User: What is the starting design, and how does it sit on its target?

Advisor: It is a nanobody against a head-tail adaptor protein from Sulfuricurvum sp.

Target: MRHKIEFVTIGEIRGAMGGVSEGETHFDDARAEIKPISGGERFMSNQLFAEATSQIRCRFVAGITRKHKIKFGTRTFDILDVQNKEEKSVELFIVAKEIL

Starting binder: QVQLQESGGGLVQAGGSLRLSCAASGSVFNIIVMGWYRQAPGKQRELVAHSYSYRAAEYADSVKGRFTISRDNAKNTVYLQMNSLKPEDTAVYYCNAIDLTPDGTLYGYWGQGTQVTVSS

A model of the two together, with the target as the first chain:
Amino acid sequence: MRHKIEFVTIGEIRGAMGGVSEGETHFDDARAEIKPISGGERFMSNQLFAEATSQIRCRFVAGITRKHKIKFGTRTFDILDVQNKEEKSVELFIVAKEIL
Amino acid sequence: QVQLQESGGGLVQAGGSLRLSCAASGSVFNIIVMGWYRQAPGKQRELVAHSYSYRAAEYADSVKGRFTISRDNAKNTVYLQMNSLKPEDTAVYYCNAIDLTPDGTLYGYWGQGTQVTVSS
């Protein structure tokens, strides 16, 4: 694992004055390998591959879903798919779309 | 480098059921999509179903409610439960898989196909 990433959720945040807004809430951290995805043009009729930009691999983190986002420095990624590699609960494989 | 092995095809009466299986082996790294396509004589190959890890499965309109795709990610195996079979479901059924390699490249693979014949 090479880089620290942060998993965040989008949710309501109650302000100091009692107001409600939407924001990012920390969920967990992991060290991850991030690589671009190539070859997706051959599968563009599949919505997952039409959007996917990045493969992200990290340790198993329970409860990660498509509702989380990934933060890496100033870069933000939408989670398109999550796989518990071979159902061993050791490593996650994430297909992601970088938000530019 | 990935081999797909289909099983479970055969002859069945209309209204019957069959369960297809497809296992991936070989140099598998991370199979993201597994699915089934079918081709009847004189027709183009068409999607039947796609299965993902955490995304909802996709189905052709013609099989919705009758066919169920499922996947065992630990075994890299996909299943297609086919209920209420009709003569128009007669076709060669092909397993398909899309693997994402460690270098980030997507590759698609096809099985040899298994015949499903539904008699009236």
């Amino acid at each position: 694992m090479r880089h620290k990433i942060e998993f965040v959720t989008i949710g309501e945040i109650r302000g100091a004055m009692g107001g409600v807004s939407e924001g990012e809430t920390h969920f967990d951290d992991a060290r991850a390998e991030i690589k671009p995805i190539s070859g997706g043009e051959r599968f563009m009729s599949n919505q997952l591959f039409a959007e996917a930009t990045s493969q992200i691999r990290c340790r198993f983190v329970a409860g990660i879903t498509r509702k989380h986002k990934i933060k890496f420095g100033t870069r933000t990624f939408d989670i398109l798919d999550v796989q518990n590699k071979e159902e061993k609960s050791v490593e996650l494989f994430i297909v992601a779309k970088e938000i530019l | 480098q990935v081999q797909l092995q289909e099983s479970g095809g055969g002859l069945v009466q209309a209204g019957g059921s069959l369960r297809l299986s497809c296992a991936a082996s070989g140099s598998v790294f991370n199979i993201i999509v597994m699915g089934w396509y079918r081709q009847a004589p004189g027709k183009q190959r068409e999607l039947v179903a796609h299965s993902y890890s955490y995304r909802a499965a996709e189905y052709a309109d013609s099989v919705k409610g009758r066919f169920t795709i499922s996947r065992d990610n630990a075994k890299n195996t996909v299943y297609l439960q086919m209920n209420s079979l009709k003569p128009e479901d007669t076709a060669v059924y092909y397993c398909n898989a899309i693997d994402l390699t460690p270098d980030g490249t997507l590759y698609g693979y096809w099985g040899q196909g298994t015949q499903v014949t539904v008699s009236s």

Numbering runs sequentially along each chain, not by an antibody scheme. The binder's CDR1 lies against the target's Phe49, Phe93 and Val95, CDR2 reaches Leu48 and the strand around Asp81, and CDR3 follows the loop from Ile37 to Phe43. All structures and binding outcomes here are computed, not measured. Edited residues are the binder's, and the partners they contact are the target's.

User: Is the trial combining Tyr52→Ala, Ser53→Asn and Leu106→Ile neutral for binding?

Advisor: No, it is predicted to be very detrimental. Tyr52 hydrogen-bonded to Asn46, Ser53 to Gln83, and Leu106 nestled against Ile37, Phe43 and Phe49. The variant has no reliable pose, so the cause is unclear.

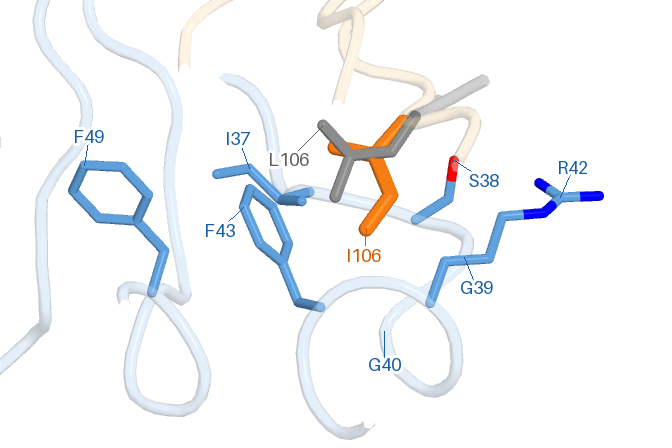
Leu106→Ile near the target's Ile37, Phe43 and Phe49, with the old side chain gray, the new one orange and target residues blue. Here and below, any dashes link polar atoms that lie close in one sampled model; the text goes by what most predictions agree on, which may be fewer bonds.

User: Following Tyr54→Phe and Pro102→Arg, how does the binder compare with the start?

Advisor: It is predicted to bind better, and both edits stay. Without the hydroxyl, Phe54 adds Thr65, Arg66 and Asp81 to its packing against Val82. Arg102 loses proline's backbone bond to Lys35 and approaches the similarly charged Arg57, so the ring seems the likelier contributor.

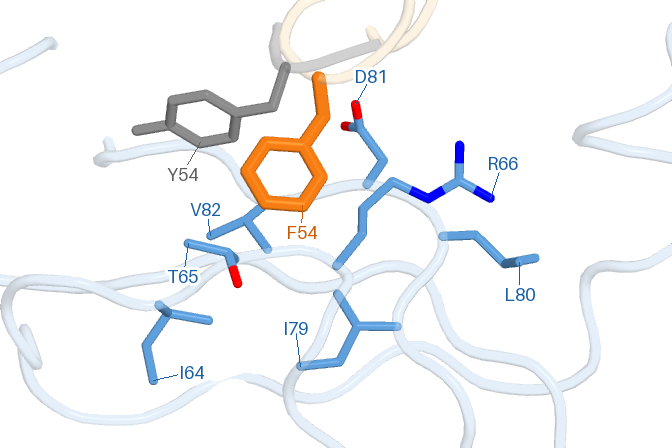
Tyr54→Phe beside the target's Thr65, Arg66, Asp81 and Val82.

User: Do Ser53→Arg and Leu106→Trp weaken the interaction?

Advisor: Yes, in the model. Arg53 trades a hydrogen bond to Gln83 for a salt bridge with Asp81, and Trp106 additionally reaches Gly40 and Val95. But the binder's Ile31 and Ile32 lose contacts, suggesting that the bulk displaces CDR1.

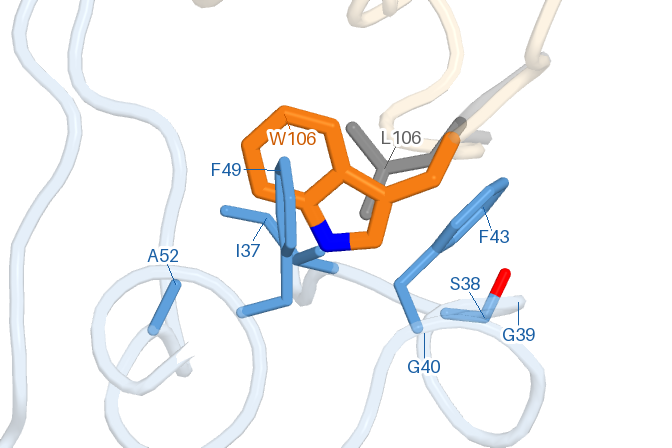
Leu106→Trp beside the target's Ile37, Gly40, Phe43 and Phe49.

User: Do Ile32→Leu, Gly104→Ala and Gly108→Asp tighten or loosen the modelled complex?

Advisor: They tighten it, and all three carry forward. Leu32 adds Asp81 to its contacts with Phe49 and Val95. Ala104 keeps the backbone bond to Ser38 while its methyl meets Lys35, Ile37 and Gln55. Asp108 hydrogen-bonds to Ser45, which glycine did not. Any of these could contribute.

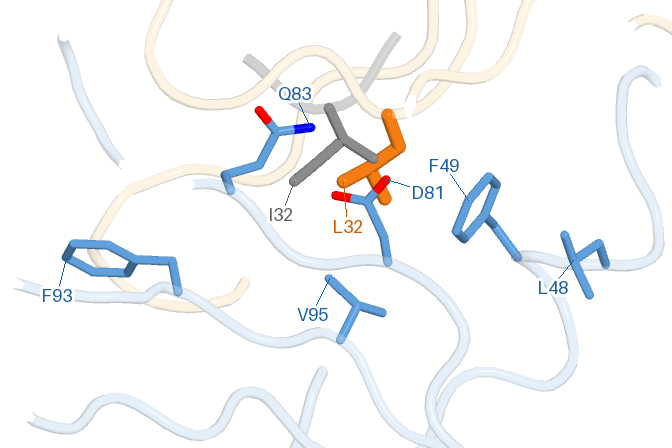
Ile32→Leu near the target's Phe49, Asp81 and Val95.

User: Are Leu100→Ile and Asp103→Gly neutral?

Advisor: No, they are predicted to be beneficial, and join the best design so far. Ile100 keeps Ile37 and Gln55 and gains Val95, perhaps because its branching fits this hydrophobic patch better. Position 103 only grazes Lys35 either way, though glycine may relax the loop.

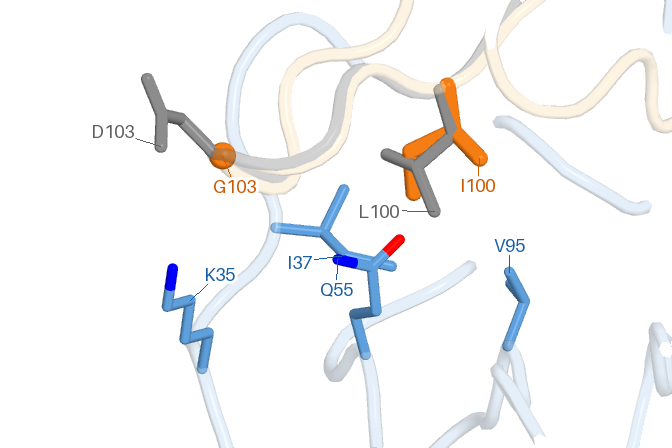
Leu100→Ile and Asp103→Gly near the target's Lys35, Ile37, Gln55 and Val95.

User: How does the binder compare after Phe29→Leu, Leu32→Phe and Tyr107→Val?

Advisor: Its predicted binding is far worse than that of the best design so far. Leu29 gives up the ring's hold on Lys85 and Phe93. Phe32 touches more of the target, but the binder's Ile100 loses Val95, possibly through crowding. Position 107 remains peripheral.

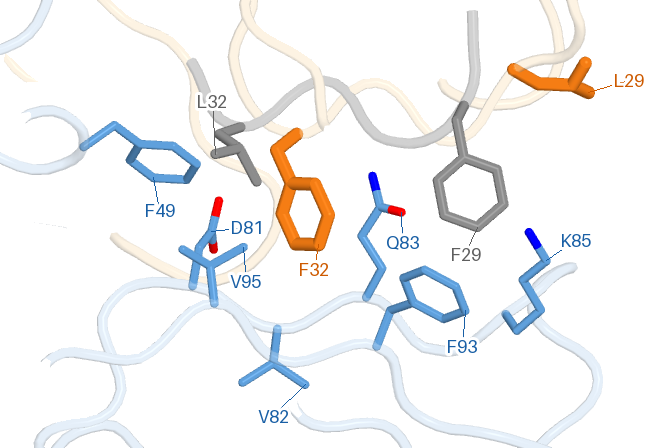
Leu32→Phe and Phe29→Leu near the target's Phe49, Lys85, Phe93 and Val95.

User: Do Leu32→Phe, Ile98→Ser and Ile100→Met weaken the interaction?

Advisor: Yes, greatly, according to the prediction. Phe32 and Met100 keep their predecessors' partners, but the smaller Ser98 no longer reaches Asn46, and the binder's Leu106 leaves Ile37. CDR3 may be less well supported.

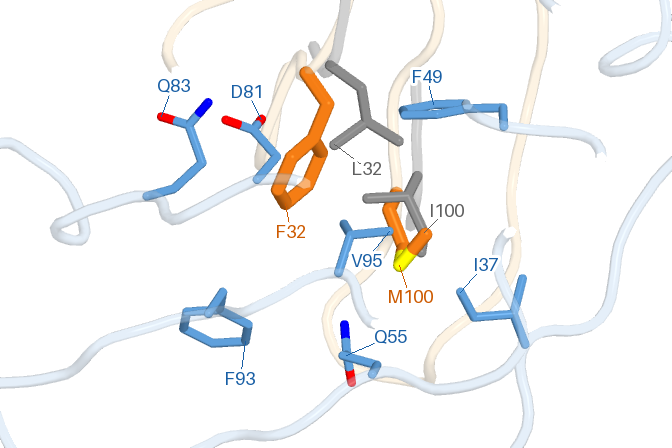
Leu32→Phe and Ile100→Met near the target's Ile37, Phe49, Gln55 and Val95.

User: Do Leu32→Ile and Ser53→Pro tighten or loosen the complex?

Advisor: They loosen the modelled complex sharply. Ile32 loses Val95, while position 53 makes little contact before or after. The starting design also had Ile32, so I suspect proline distorts CDR2, where Phe54 loses the target's Ile64.

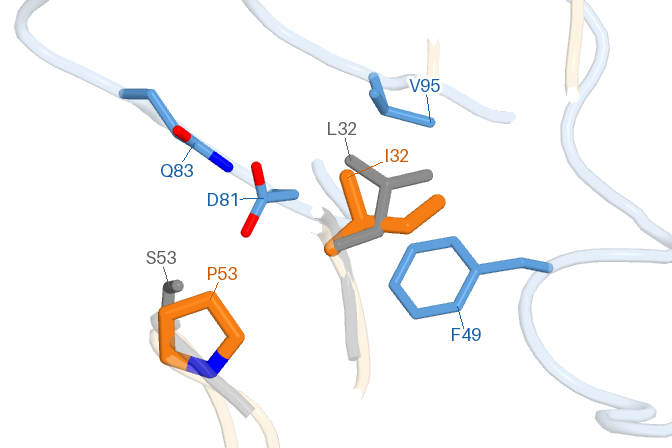
Leu32→Ile and Ser53→Pro near the target's Phe49, Asp81, Gln83 and Val95.

User: Are Phe29→Leu and Arg102→Ile neutral?

Advisor: No, they are predicted to be detrimental. Leu29 loses Phe93 and only brushes Lys85. Ile102 removes the like-charge pairing with Arg57, and its backbone bonds to Lys35 instead of Gln55. Both Leu29 variants suffer, hinting that the aromatic ring matters.

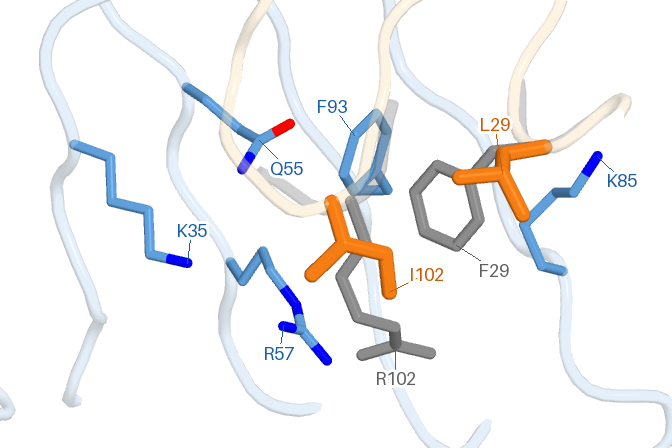
Arg102→Ile and Phe29→Leu near the target's Lys35, Arg57, Lys85 and Phe93.

User: How does the binder compare following Val28→Ile and Ala57→Pro?

Advisor: It is expected to bind comparably, so the best design so far stands. Neither position steadily touches the target, before or after.

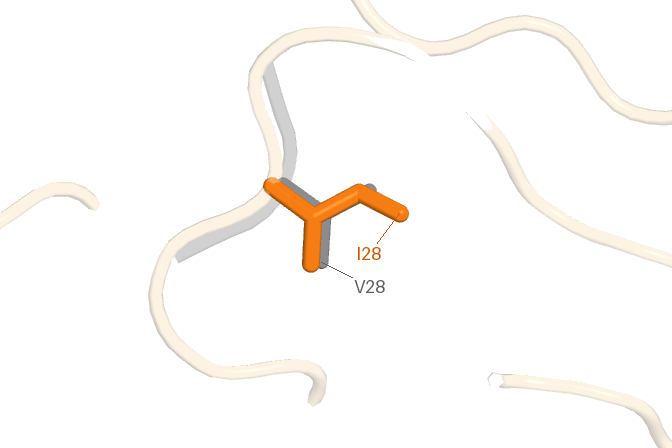
Val28→Ile, with no target residue close enough to draw.

User: Do Ser53→Asn and Thr105→Tyr weaken the interaction?

Advisor: No, the predicted interaction is essentially unaffected, and neither is kept. Asn53 gains a hydrogen bond to Asp81, while Tyr105 swaps threonine's bond to Ser38 for packing. This tolerance suggests that Ala52 or Ile106 mattered more in the first trial.

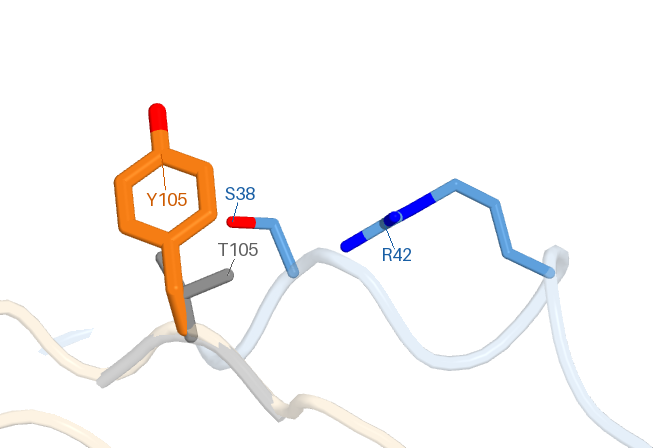
Thr105→Tyr near the target's Ser38 and Arg42.

User: Do Arg55→Asp and Tyr107→Val tighten or loosen the complex?

Advisor: They loosen it in the model. Arg55 lay against Leu48 and Arg66. Aspartate might seem a better match for Arg66's charge, but it makes no steady contact, and the binder's Phe54 loses Ile64, Thr65 and Ile79. Position 107 again hardly touches the target.

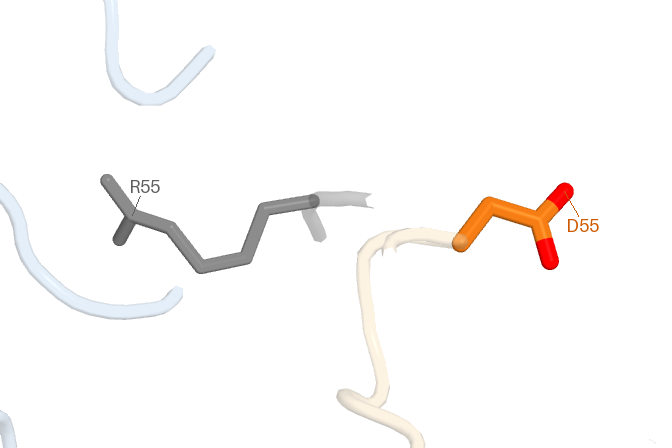
Arg55→Asp, with the old binder laid onto the new pose and no target residue close enough to draw.

User: Are Arg102→Leu and Leu106→Gly neutral?

Advisor: No, they are predicted to be severely detrimental, leaving no dependable pose. Arg102's backbone bonded to Gln55, and Leu106 rested on Ile37 while pairing backbones with Ser38. Glycine removes that side chain and adds flexibility, a plausible cause.

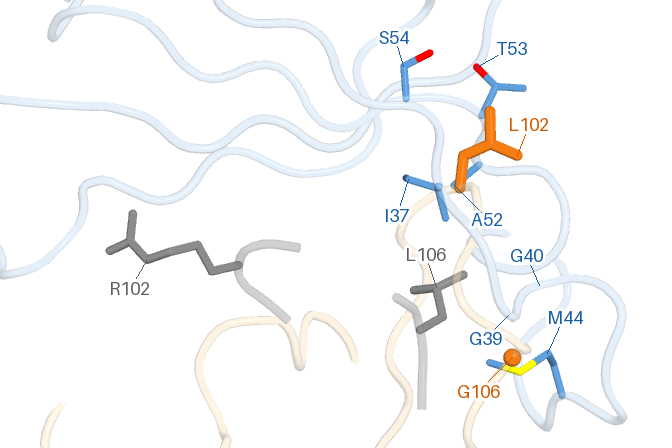
Leu106→Gly and Arg102→Leu, laid onto the earlier design's pose near the target's Ile37, Gly39 and Gly40.

User: How does the binder compare after Arg55→Trp and Thr105→Tyr?

Advisor: It is predicted to bind far worse. Trp55 leaves Leu48 for Thr65, Ile79, Asp81 and Val82, all partners of the binder's Phe54. Tyr105 again packs against Ser38 and was tolerated earlier, which points to the tryptophan, perhaps competing for space.

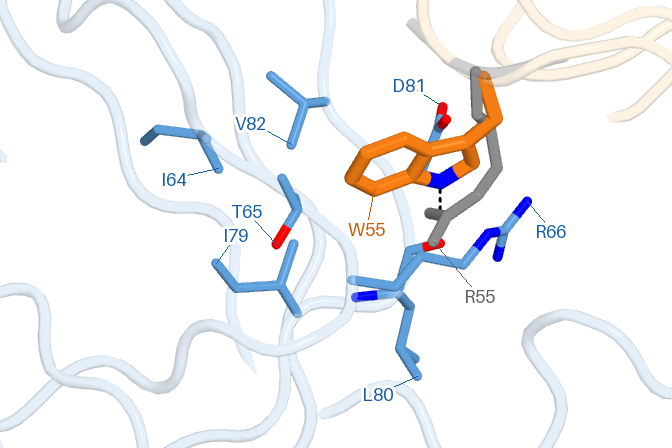
Arg55→Trp near the target's Thr65, Arg66, Ile79 and Val82, with the old binder laid onto the new pose.

User: Do Ile31→Asp, Phe54→Trp and Gly103→Glu weaken the interaction?

Advisor: Yes, the predicted weakening is large, and no trustworthy pose emerges. Ile31's backbone bonded to Gln83, Phe54 sat between Ile64 and Val82, and Gly103 skimmed Lys35. An oversized ring or the added charges could be responsible.

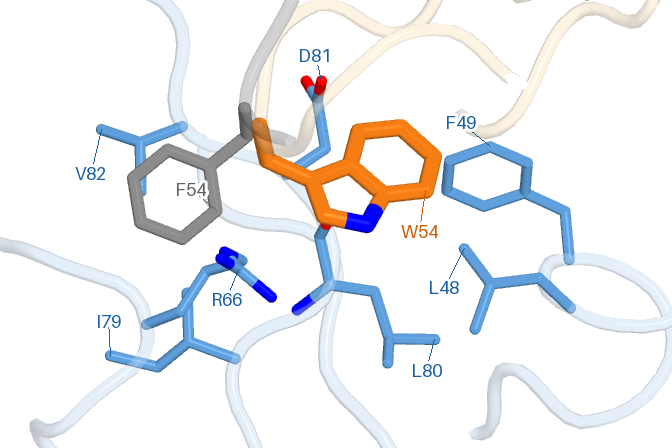
Phe54→Trp, laid onto the earlier design's pose near the target's Arg66, Ile79, Asp81 and Val82.

User: Do Arg55→Phe and Tyr107→Pro tighten or loosen the complex?

Advisor: They are predicted to loosen it greatly, with no credible pose. Phenylalanine may not reproduce arginine's flexible reach to Leu48 and Arg66. Tyr107 scarcely met Arg42, but proline could distort the neighbouring binder residue, Leu106.

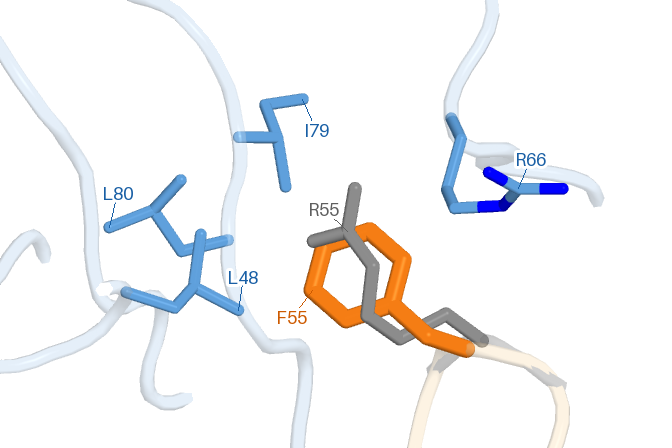
Arg55→Phe, laid onto the earlier design's pose near the target's Leu48, Arg66, Ile79 and Leu80.

User: Which design is best overall?

Advisor: The one carrying Ile32→Leu, Tyr54→Phe, Leu100→Ile, Pro102→Arg, Asp103→Gly, Gly104→Ala and Gly108→Asp. It has a confidently modelled interface and is predicted to bind far better than the start.

Final binder: QVQLQESGGGLVQAGGSLRLSCAASGSVFNILVMGWYRQAPGKQRELVAHSYSFRAAEYADSVKGRFTISRDNAKNTVYLQMNSLKPEDTAVYYCNAIDITRGATLYDYWGQGTQVTVSS

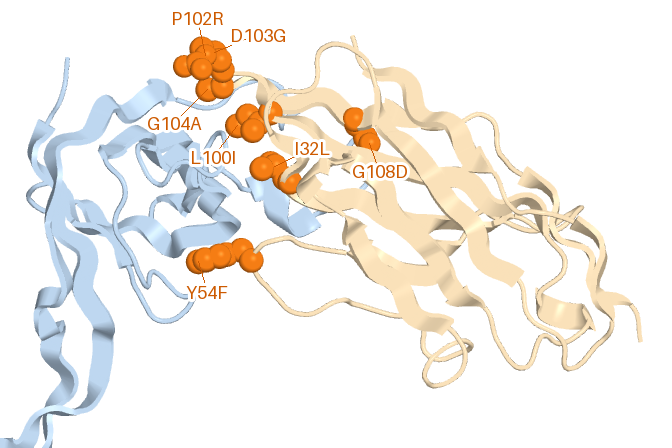
The whole final complex, target pale blue and binder pale orange, with side chains that differ from the start as orange spheres.

User: What does this target want from a binder?

Advisor: The predictions favor moderate aliphatic side chains, Leu32 and Ile100, against the target's Phe49, Val95 and Ile37. They favor aromatic rings at Phe29 against Phe93, Tyr52 against Leu48, and Phe54 between Ile64 and Val82. Arg55's long chain appears useful despite the target's nearby Arg66. In CDR3, a small Ala104 and a hydrophobic Leu106 pair backbones with the target's Ser38, while the polar Asp108 bonds to Ser45.

Since edits came in groups, individual effects remain inferences. Still, the predictions discourage larger rings at binder positions 32 and 54, proline at 53 or 107, and replacing Phe29, Arg55 or Leu106. Bulk that adds contacts while displacing its neighbours tends to fare poorly.